Researcher: The binder covers a strand-rich surface of superoxide reductase from Halanaerobiales, along with neighbouring loops and short helices. It is a minibinder of 76 residues.

Target sequence: MGYYDLKKLENTGEDKTALEKKHVPYIQCPDEVKKGEYFEVKVTFGKEITHPMGKDHYIQYFDLYANYASLARVEFTPDMKAEATLNVKLEESCDLNVYAFCNLHGHWEGRKEIKVVE

Starting binder: GEEQRAIEAARELLERAFRGRVNAEFEFESLEEVEDEGDEYYRIRFRAEPAPDATPEEAERVRRIDDKVYVTIRRN

Predicted starting complex, target first:
Amino acid sequence: MGYYDLKKLENTGEDKTALEKKHVPYIQCPDEVKKGEYFEVKVTFGKEITHPMGKDHYIQYFDLYANYASLARVEFTPDMKAEATLNVKLEESCDLNVYAFCNLHGHWEGRKEIKVVE
Amino acid sequence: GEEQRAIEAARELLERAFRGRVNAEFEFESLEEVEDEGDEYYRIRFRAEPAPDATPEEAERVRRIDDKVYVTIRRN
């Protein structure tokens, strides 16, 4: 049985509804990175369908964490596309966690494991 | 049941989303059934309350997020 039967937090091979596809943060980065070397993390809302961005309905922001340590916050305006690319570096293997807020549909969460090698 | 599990899942998400940013507790306020493209959801709203040990400054930060404390949870 899956993690939280009533909540889809990540793409784990389960089908997602159109609403989930537009809101669950899709995190793109290498599966492995070298300790202390910059790499790209791209966050999109979402993977197959882009969330609309307008004054009445948009992704307002997201926070990016390495486990529980803040890496970045991205604030959007309605004139932006619902995506961002960040360059970060890590010291140890972790989960990259994204928490996003849509002004109509509330908070959404995505996660991706990443391995740090020497 | 289903509603209670959804409320707890939503509270846990908000606790993770705001961890380290505000000193708050999230009290259930309302649950609304909503539909999007034939799929059914709960939209669950909480009231953010300052934690019992919050300073006045921390309490003010909690009040500023109260309009952002909701989650949409898929039914079934």

How does it sit there?

Modeller: All structures and binding effects here are computed predictions, not measurements. The binder's first helix lies over target Tyr99, His107 and Glu109, and the following loop meets target Asp63 and Tyr65. Its third strand runs beside target residues 104 to 107 and reaches Glu20. Each variant is compared with the baseline, the best design so far.

Researcher: What happens with p.Leu13Ile and p.Arg16Ile in the binder?

Modeller: The variant is far less likely to bind, by the model. In the first helix, Leu13 rests against target His107 and Glu109, while Arg16 touches Tyr99 and forms a salt bridge with Glu109. Isoleucine cannot supply that charge, but no reliable pose emerges to separate the replacements.

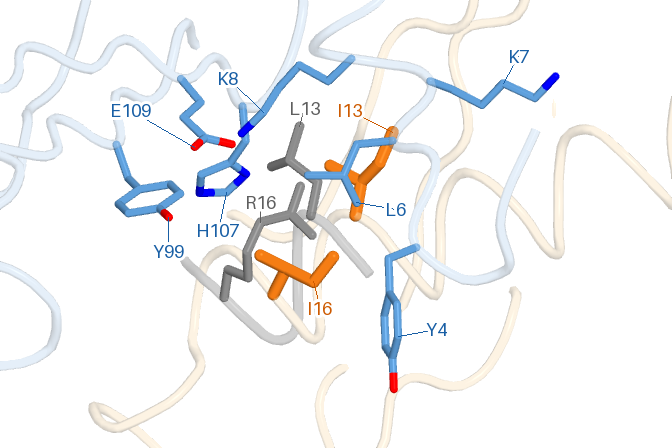
Binder p.Leu13Ile and p.Arg16Ile near target Tyr99, His107 and Glu109, with old side chains gray, new ones orange and target residues blue. Only one of the repeated predictions is pictured each time, with dashes for its possible hydrogen bonds; the description keeps to bonds found in a majority of the models.

Researcher: And p.Arg5Tyr with p.Ala17Phe?

Modeller: Predicted binding becomes much less likely. On that same helix, Arg5 only grazes target Leu6, whereas Ala17 sits against target Tyr99. A phenyl ring may crowd that spot, though the new pose is uncertain and either replacement could be responsible.

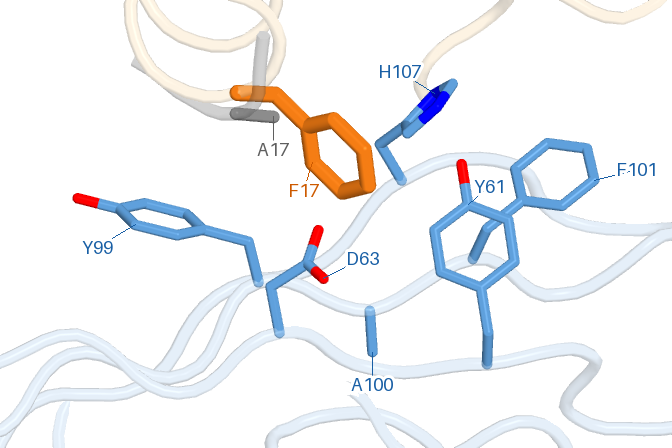
Binder p.Ala17Phe near target Tyr99, Phe101 and His107.

Researcher: What about p.Ala17Met with p.Thr72Trp?

Modeller: The model rates this pair less likely to bind. Ala17 adjoins target Tyr99, and Thr72, in the third strand, hydrogen-bonds to the backbone of target His105. Both side chains grow and a hydroxyl disappears, but the resulting contacts are unresolved.

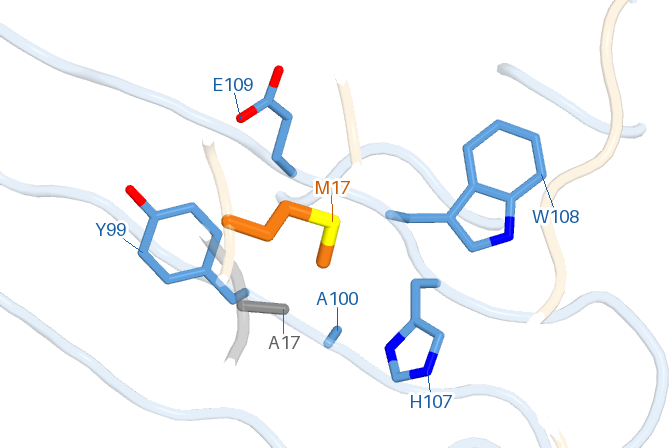
Binder p.Ala17Met near target Tyr99, His107 and Glu109.

Researcher: How does p.Leu13Asp fare?

Modeller: It is far less likely to bind, by the model, and has no dependable pose. Aspartate removes the hydrophobic surface against target His107 and puts a negative charge near target Glu109, which probably repels it.

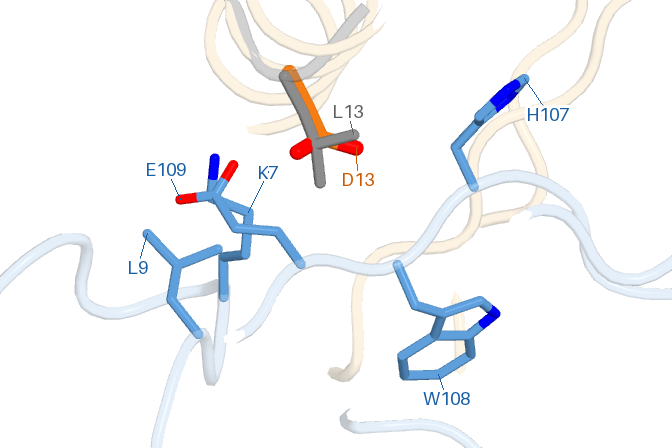
Binder p.Leu13Asp, laid onto the earlier design's pose, near target His107 and Glu109.

Researcher: Take p.Glu37Tyr with p.Tyr70Ser.

Modeller: The predicted chance of binding falls. Loop position 37 only brushes the target either way. Tyr70, in the third strand, lies against target Phe101, Leu104, His105 and Gly106 and hydrogen-bonds to the Asn103 backbone. Serine loses these contacts but keeps backbone pairing with target His107. Binder Lys68 also lets go of target Tyr61 and His107, while Ala17 gains a backbone bond to Tyr65. The missing ring is the likelier cause, though it is not isolated.

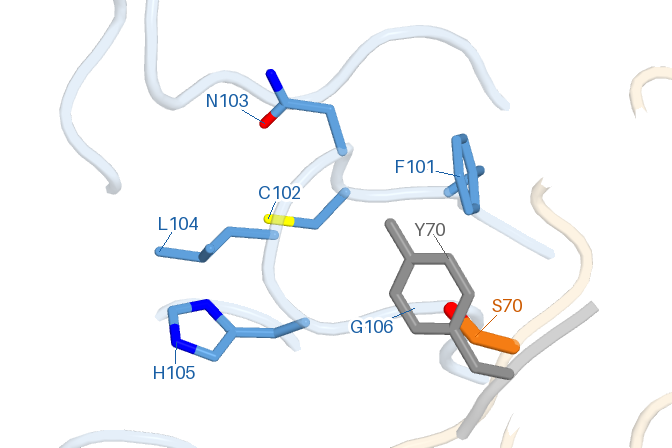
Binder p.Tyr70Ser near target Phe101, Leu104, His105 and Gly106.

Researcher: What of p.Ala6Met with p.Arg74Trp?

Modeller: Binding is less likely in the model, with no settled pose. Helical Ala6 has no steady target contact. Arg74, in the third strand, hydrogen-bonds to the target's Asp15 backbone, touches Thr17 and forms a salt bridge with Glu20. Losing that positive charge may matter.

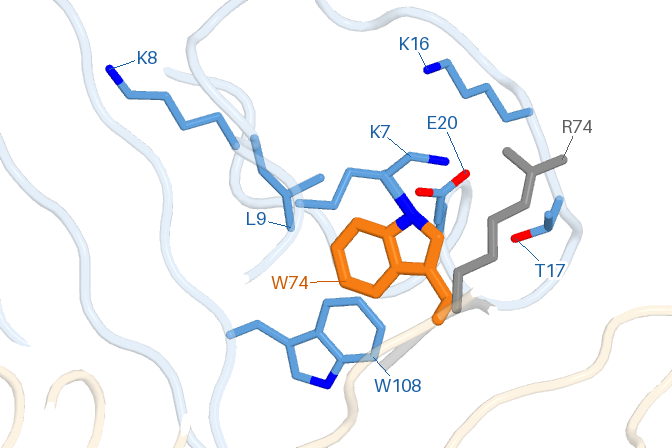
Binder p.Arg74Trp near target Lys16, Thr17 and Glu20.

Researcher: And p.Leu13Phe alone?

Modeller: It is less likely to bind, by the model. The pose is uncertain, but phenylalanine is also hydrophobic, so leucine's size and shape seem to count beside target His107 and Glu109.

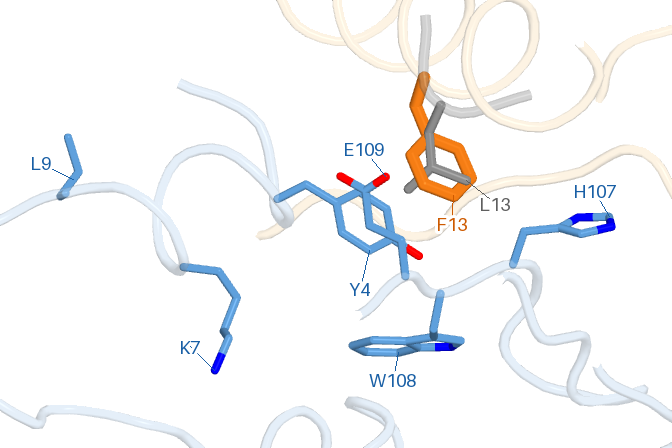
Binder p.Leu13Phe near target His107, Trp108 and Glu109.

Researcher: What does p.Lys68Trp do?

Modeller: It lowers the predicted likelihood of binding. Lys68, in a loop, lies along target Tyr61 and Phe101, and its backbone hydrogen-bonds to target His107. A bulky indole may not fit where a flexible chain does, although no trustworthy pose confirms this.

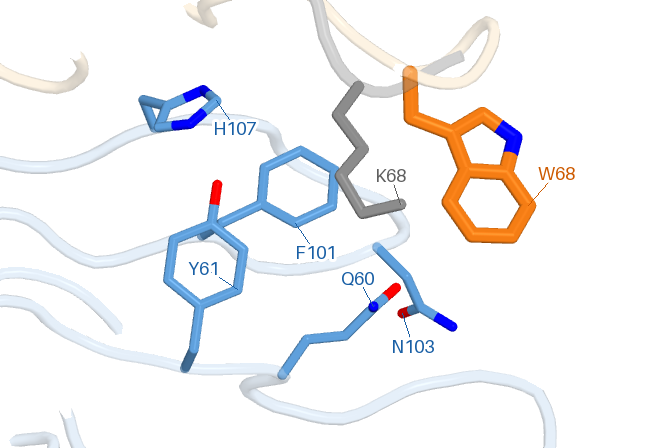
Binder p.Lys68Trp near target Tyr61, Phe101 and His107.

Researcher: Consider p.Arg19Lys with p.Arg74Glu.

Modeller: By the model, this variant is much less likely to bind. Loop residue Arg19 touches target Tyr68 and bonds to Tyr65 through its backbone, as lysine could. Glu74 reverses the charge facing target Glu20, making it the stronger suspect, but the new arrangement is unresolved.

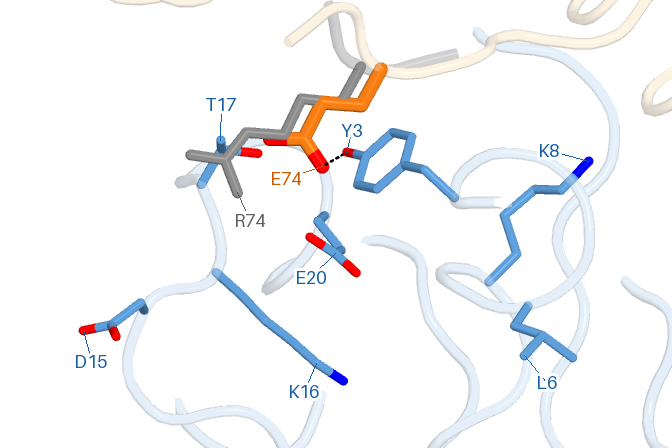
Binder p.Arg74Glu near target Asp15, Thr17 and Glu20.

Researcher: And p.Arg16Ile with p.Arg21His?

Modeller: The modelled chance of binding drops steeply, and no clear pose remains. Arg21, in the loop, forms a salt bridge with target Asp63 and hydrogen-bonds to Tyr65, despite target Arg73 nearby. Histidine is shorter and mostly neutral, and Ile16 cannot pair with target Glu109, so both acids probably lose their partners.

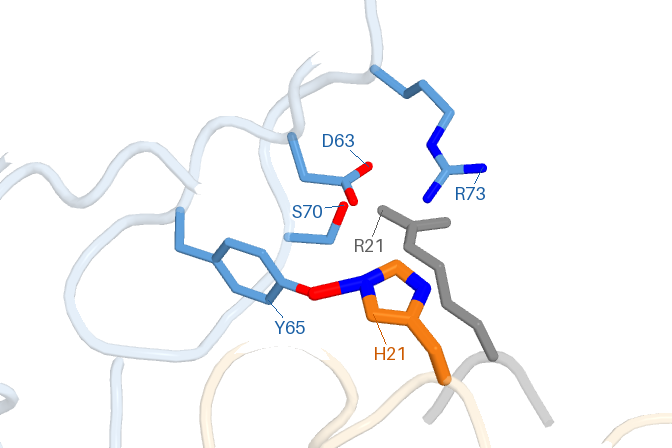
Binder p.Arg21His near target Asp63, Tyr65 and Arg73.

Researcher: How about p.Thr72His?

Modeller: It is about as likely to bind as the baseline, by the model. Histidine keeps the hydrogen bond to the target's His105 backbone and adds contact with Leu19, His105 and Trp108. That brings no evident gain, so Thr72 stays.

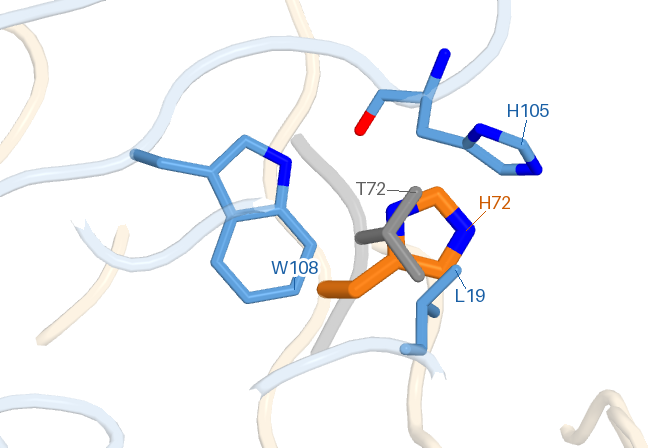
Binder p.Thr72His near target Leu19, His105 and Trp108.

Researcher: What follows from p.Leu13Glu with p.Thr72Ile?

Modeller: The prediction is that binding is far less likely. Glu13 puts an acid near target Glu109, as aspartate does, and Ile72 lacks the hydroxyl to bond with target His105. Without a credible pose, their shares are unclear.

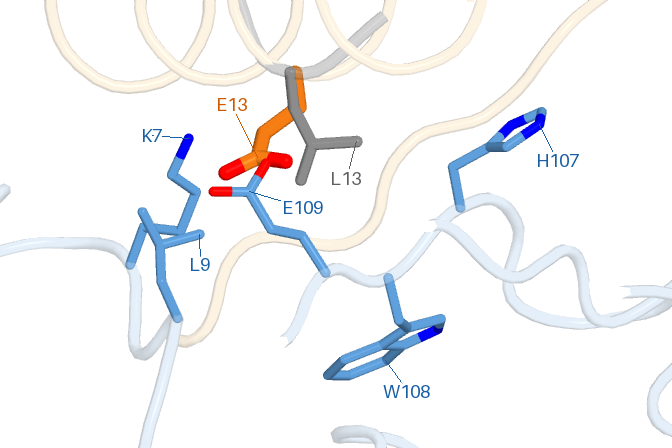
Binder p.Leu13Glu, laid onto the earlier design's pose, near target His107 and Glu109.

Researcher: And p.Glu15Arg with p.Lys68Gln?

Modeller: This variant is more likely to bind, by the model, and becomes the baseline. Helical position 15 has no steady target contact before or after. Gln68 keeps lysine's contacts and adds a hydrogen bond to target Tyr61, while binder Thr72 gains backbone pairing with target His105. The amide plausibly suits the tyrosine hydroxyl, but Arg15 could contribute indirectly.

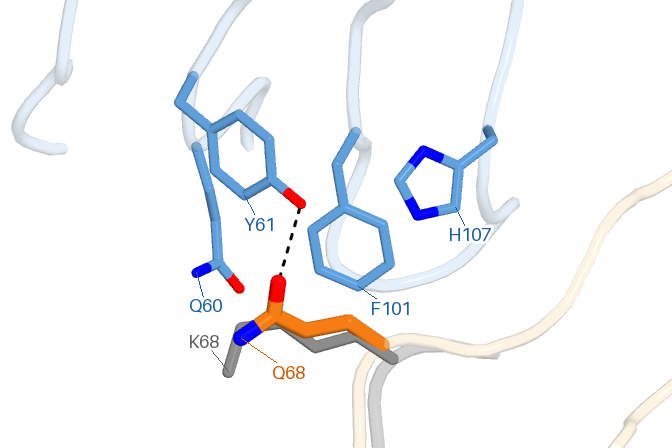
Binder p.Lys68Gln near target Tyr61, Phe101 and His107.

Researcher: What does p.Asp36Glu do?

Modeller: It raises the predicted likelihood of binding and is carried forward. Asp36, in the first strand, touches target Leu19. Glutamate instead lies against target His105 and hydrogen-bonds to it, probably thanks to its extra reach. Binder Glu37 also gains a salt bridge with target Lys22.

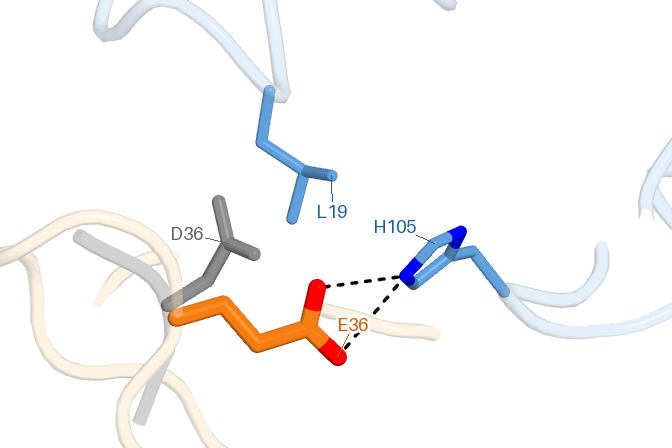
Binder p.Asp36Glu near target Leu19 and His105.

Researcher: Take p.Ala17Ile with p.Arg74His.

Modeller: The model finds this far less likely to bind and cannot place it reliably. Isoleucine adds bulk against target Tyr99, and histidine lacks arginine's reach toward target Asp15, Thr17 and Glu20. Either could be responsible.

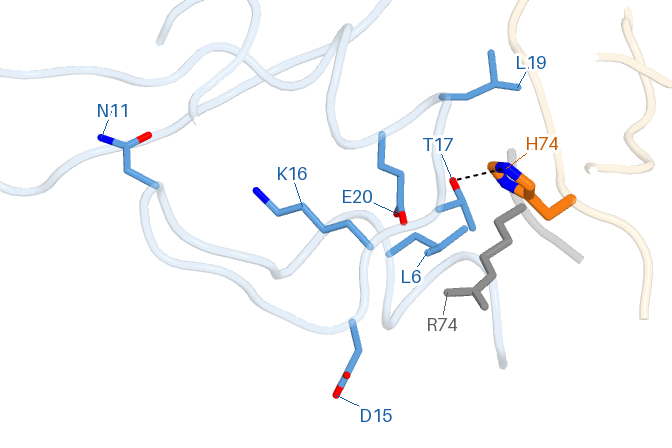
Binder p.Arg74His near target Asp15, Thr17 and Glu20.

Researcher: What about p.Glu36Ala?

Modeller: Binding becomes less likely, by the model. Alanine gives up the hydrogen bond and contact with target His105 and only skims Leu19. Binder Leu13 also loses touch with target Glu109. This supports a role for glutamate's long polar side chain.

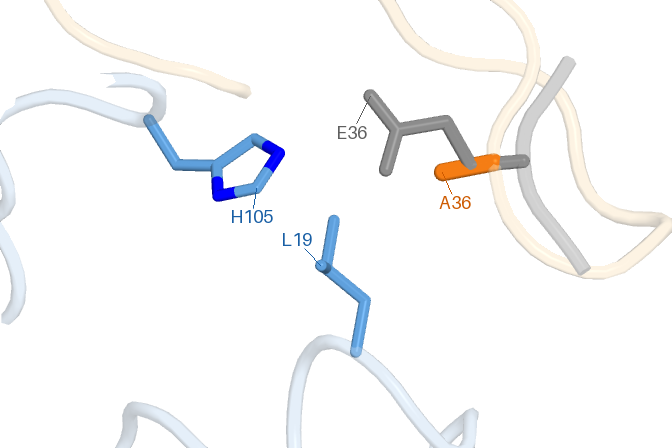
Binder p.Glu36Ala near target Leu19 and His105.

Researcher: And p.Thr72Leu?

Modeller: It is predicted to be less likely to bind. Leucine touches target His105 and Trp108 and gains a backbone bond to Lys7, but loses threonine's hydrogen bonding with His105. Small contacts appear elsewhere, while binder Arg21 loses a bond to target Tyr61 and Arg74 its packing against Glu20. Since histidine keeps a bond to His105 and is tolerated, polarity seems to matter here.

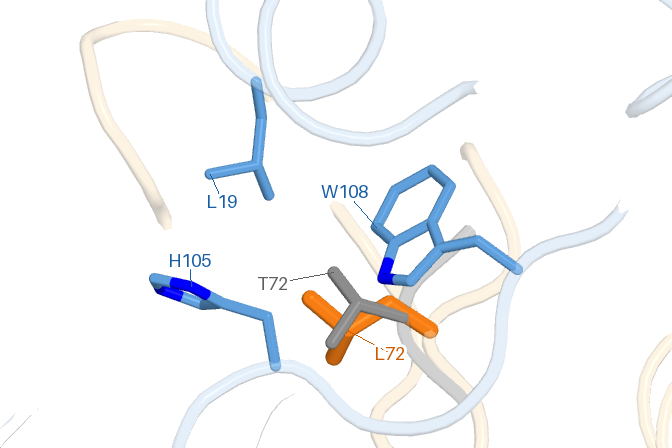
Binder p.Thr72Leu near target Leu19, His105 and Trp108.

Researcher: How does p.Leu13Met fare?

Modeller: The model makes it less likely to bind. Methionine retains target His107 and Glu109 and adds Trp108, while binder Arg21 loses its bond to target Tyr61. These contacts do not clearly explain the decline.

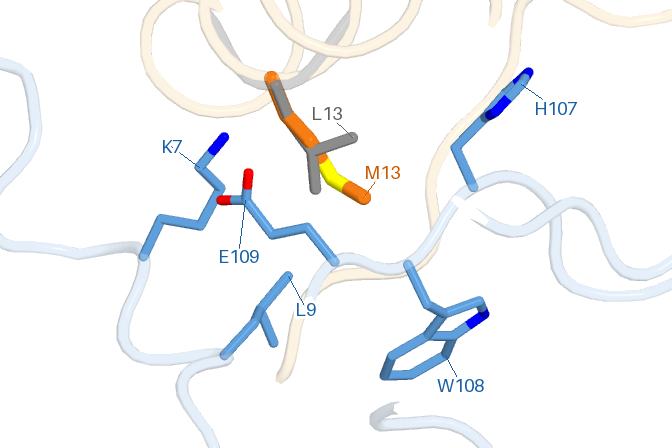
Binder p.Leu13Met near target His107, Trp108 and Glu109.

Researcher: And p.Asp66Gln with p.Tyr70Phe?

Modeller: The pair is more likely to bind, by the model, and becomes the baseline. Position 66, in the second helix, has no steady target contact either way. Phe70 loses the bond to target Asn103, keeps the other contacts and adds Leu104. Binder Ala9, Ala17 and Arg21 gain contact with target Leu6, His107 and Asp63, respectively, while Arg21's bond to Tyr61 and Thr72's packing against His105 go. The hydroxyl appears dispensable, though neither replacement earns sole credit.

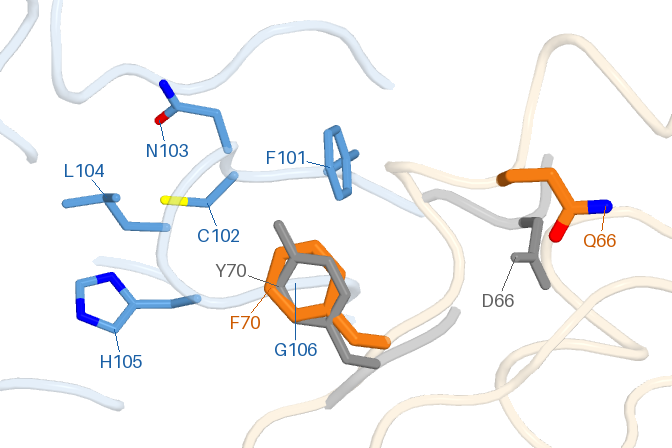
Binder p.Tyr70Phe and p.Asp66Gln, with target Phe101, Asn103, Leu104 and His105.

Researcher: Which design is best overall?

Modeller: The one carrying p.Glu15Arg, p.Asp36Glu, p.Asp66Gln, p.Lys68Gln and p.Tyr70Phe. By the model, it is far more likely to bind than the starting design, and its interface is predicted with confidence.

Final binder: GEEQRAIEAARELLRRAFRGRVNAEFEFESLEEVEEEGDEYYRIRFRAEPAPDATPEEAERVRRIQDQVFVTIRRN

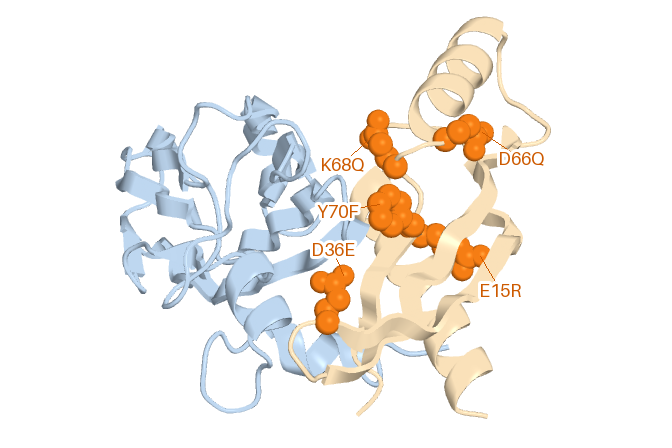
The final complex, with the target pale blue, the binder pale orange and side chains that differ from the start as orange spheres.

Researcher: What does this target want from a binder?

Modeller: The predictions favor a strand paired with the backbone of target His105 and His107. It carries an aromatic ring at binder position 70, against target Phe101 and Leu104, and a hydrogen-bonding side chain at 72. Nearby, they favor glutamate at binder 36 for target His105 and, less certainly, glutamine at 68 for target Tyr61.

On the binder's helix, leucine at 13 is preferred to every alternative tried. Alanine at 17 and arginines at 16, 21 and 74, facing target Glu109, Asp63 and Glu20, also look worth keeping, although that evidence comes from paired replacements. The predictions weigh against acids at 13 or 74, bulk at 17 or 68, and trading hydrogen bonds at 36 or 72 for purely nonpolar side chains.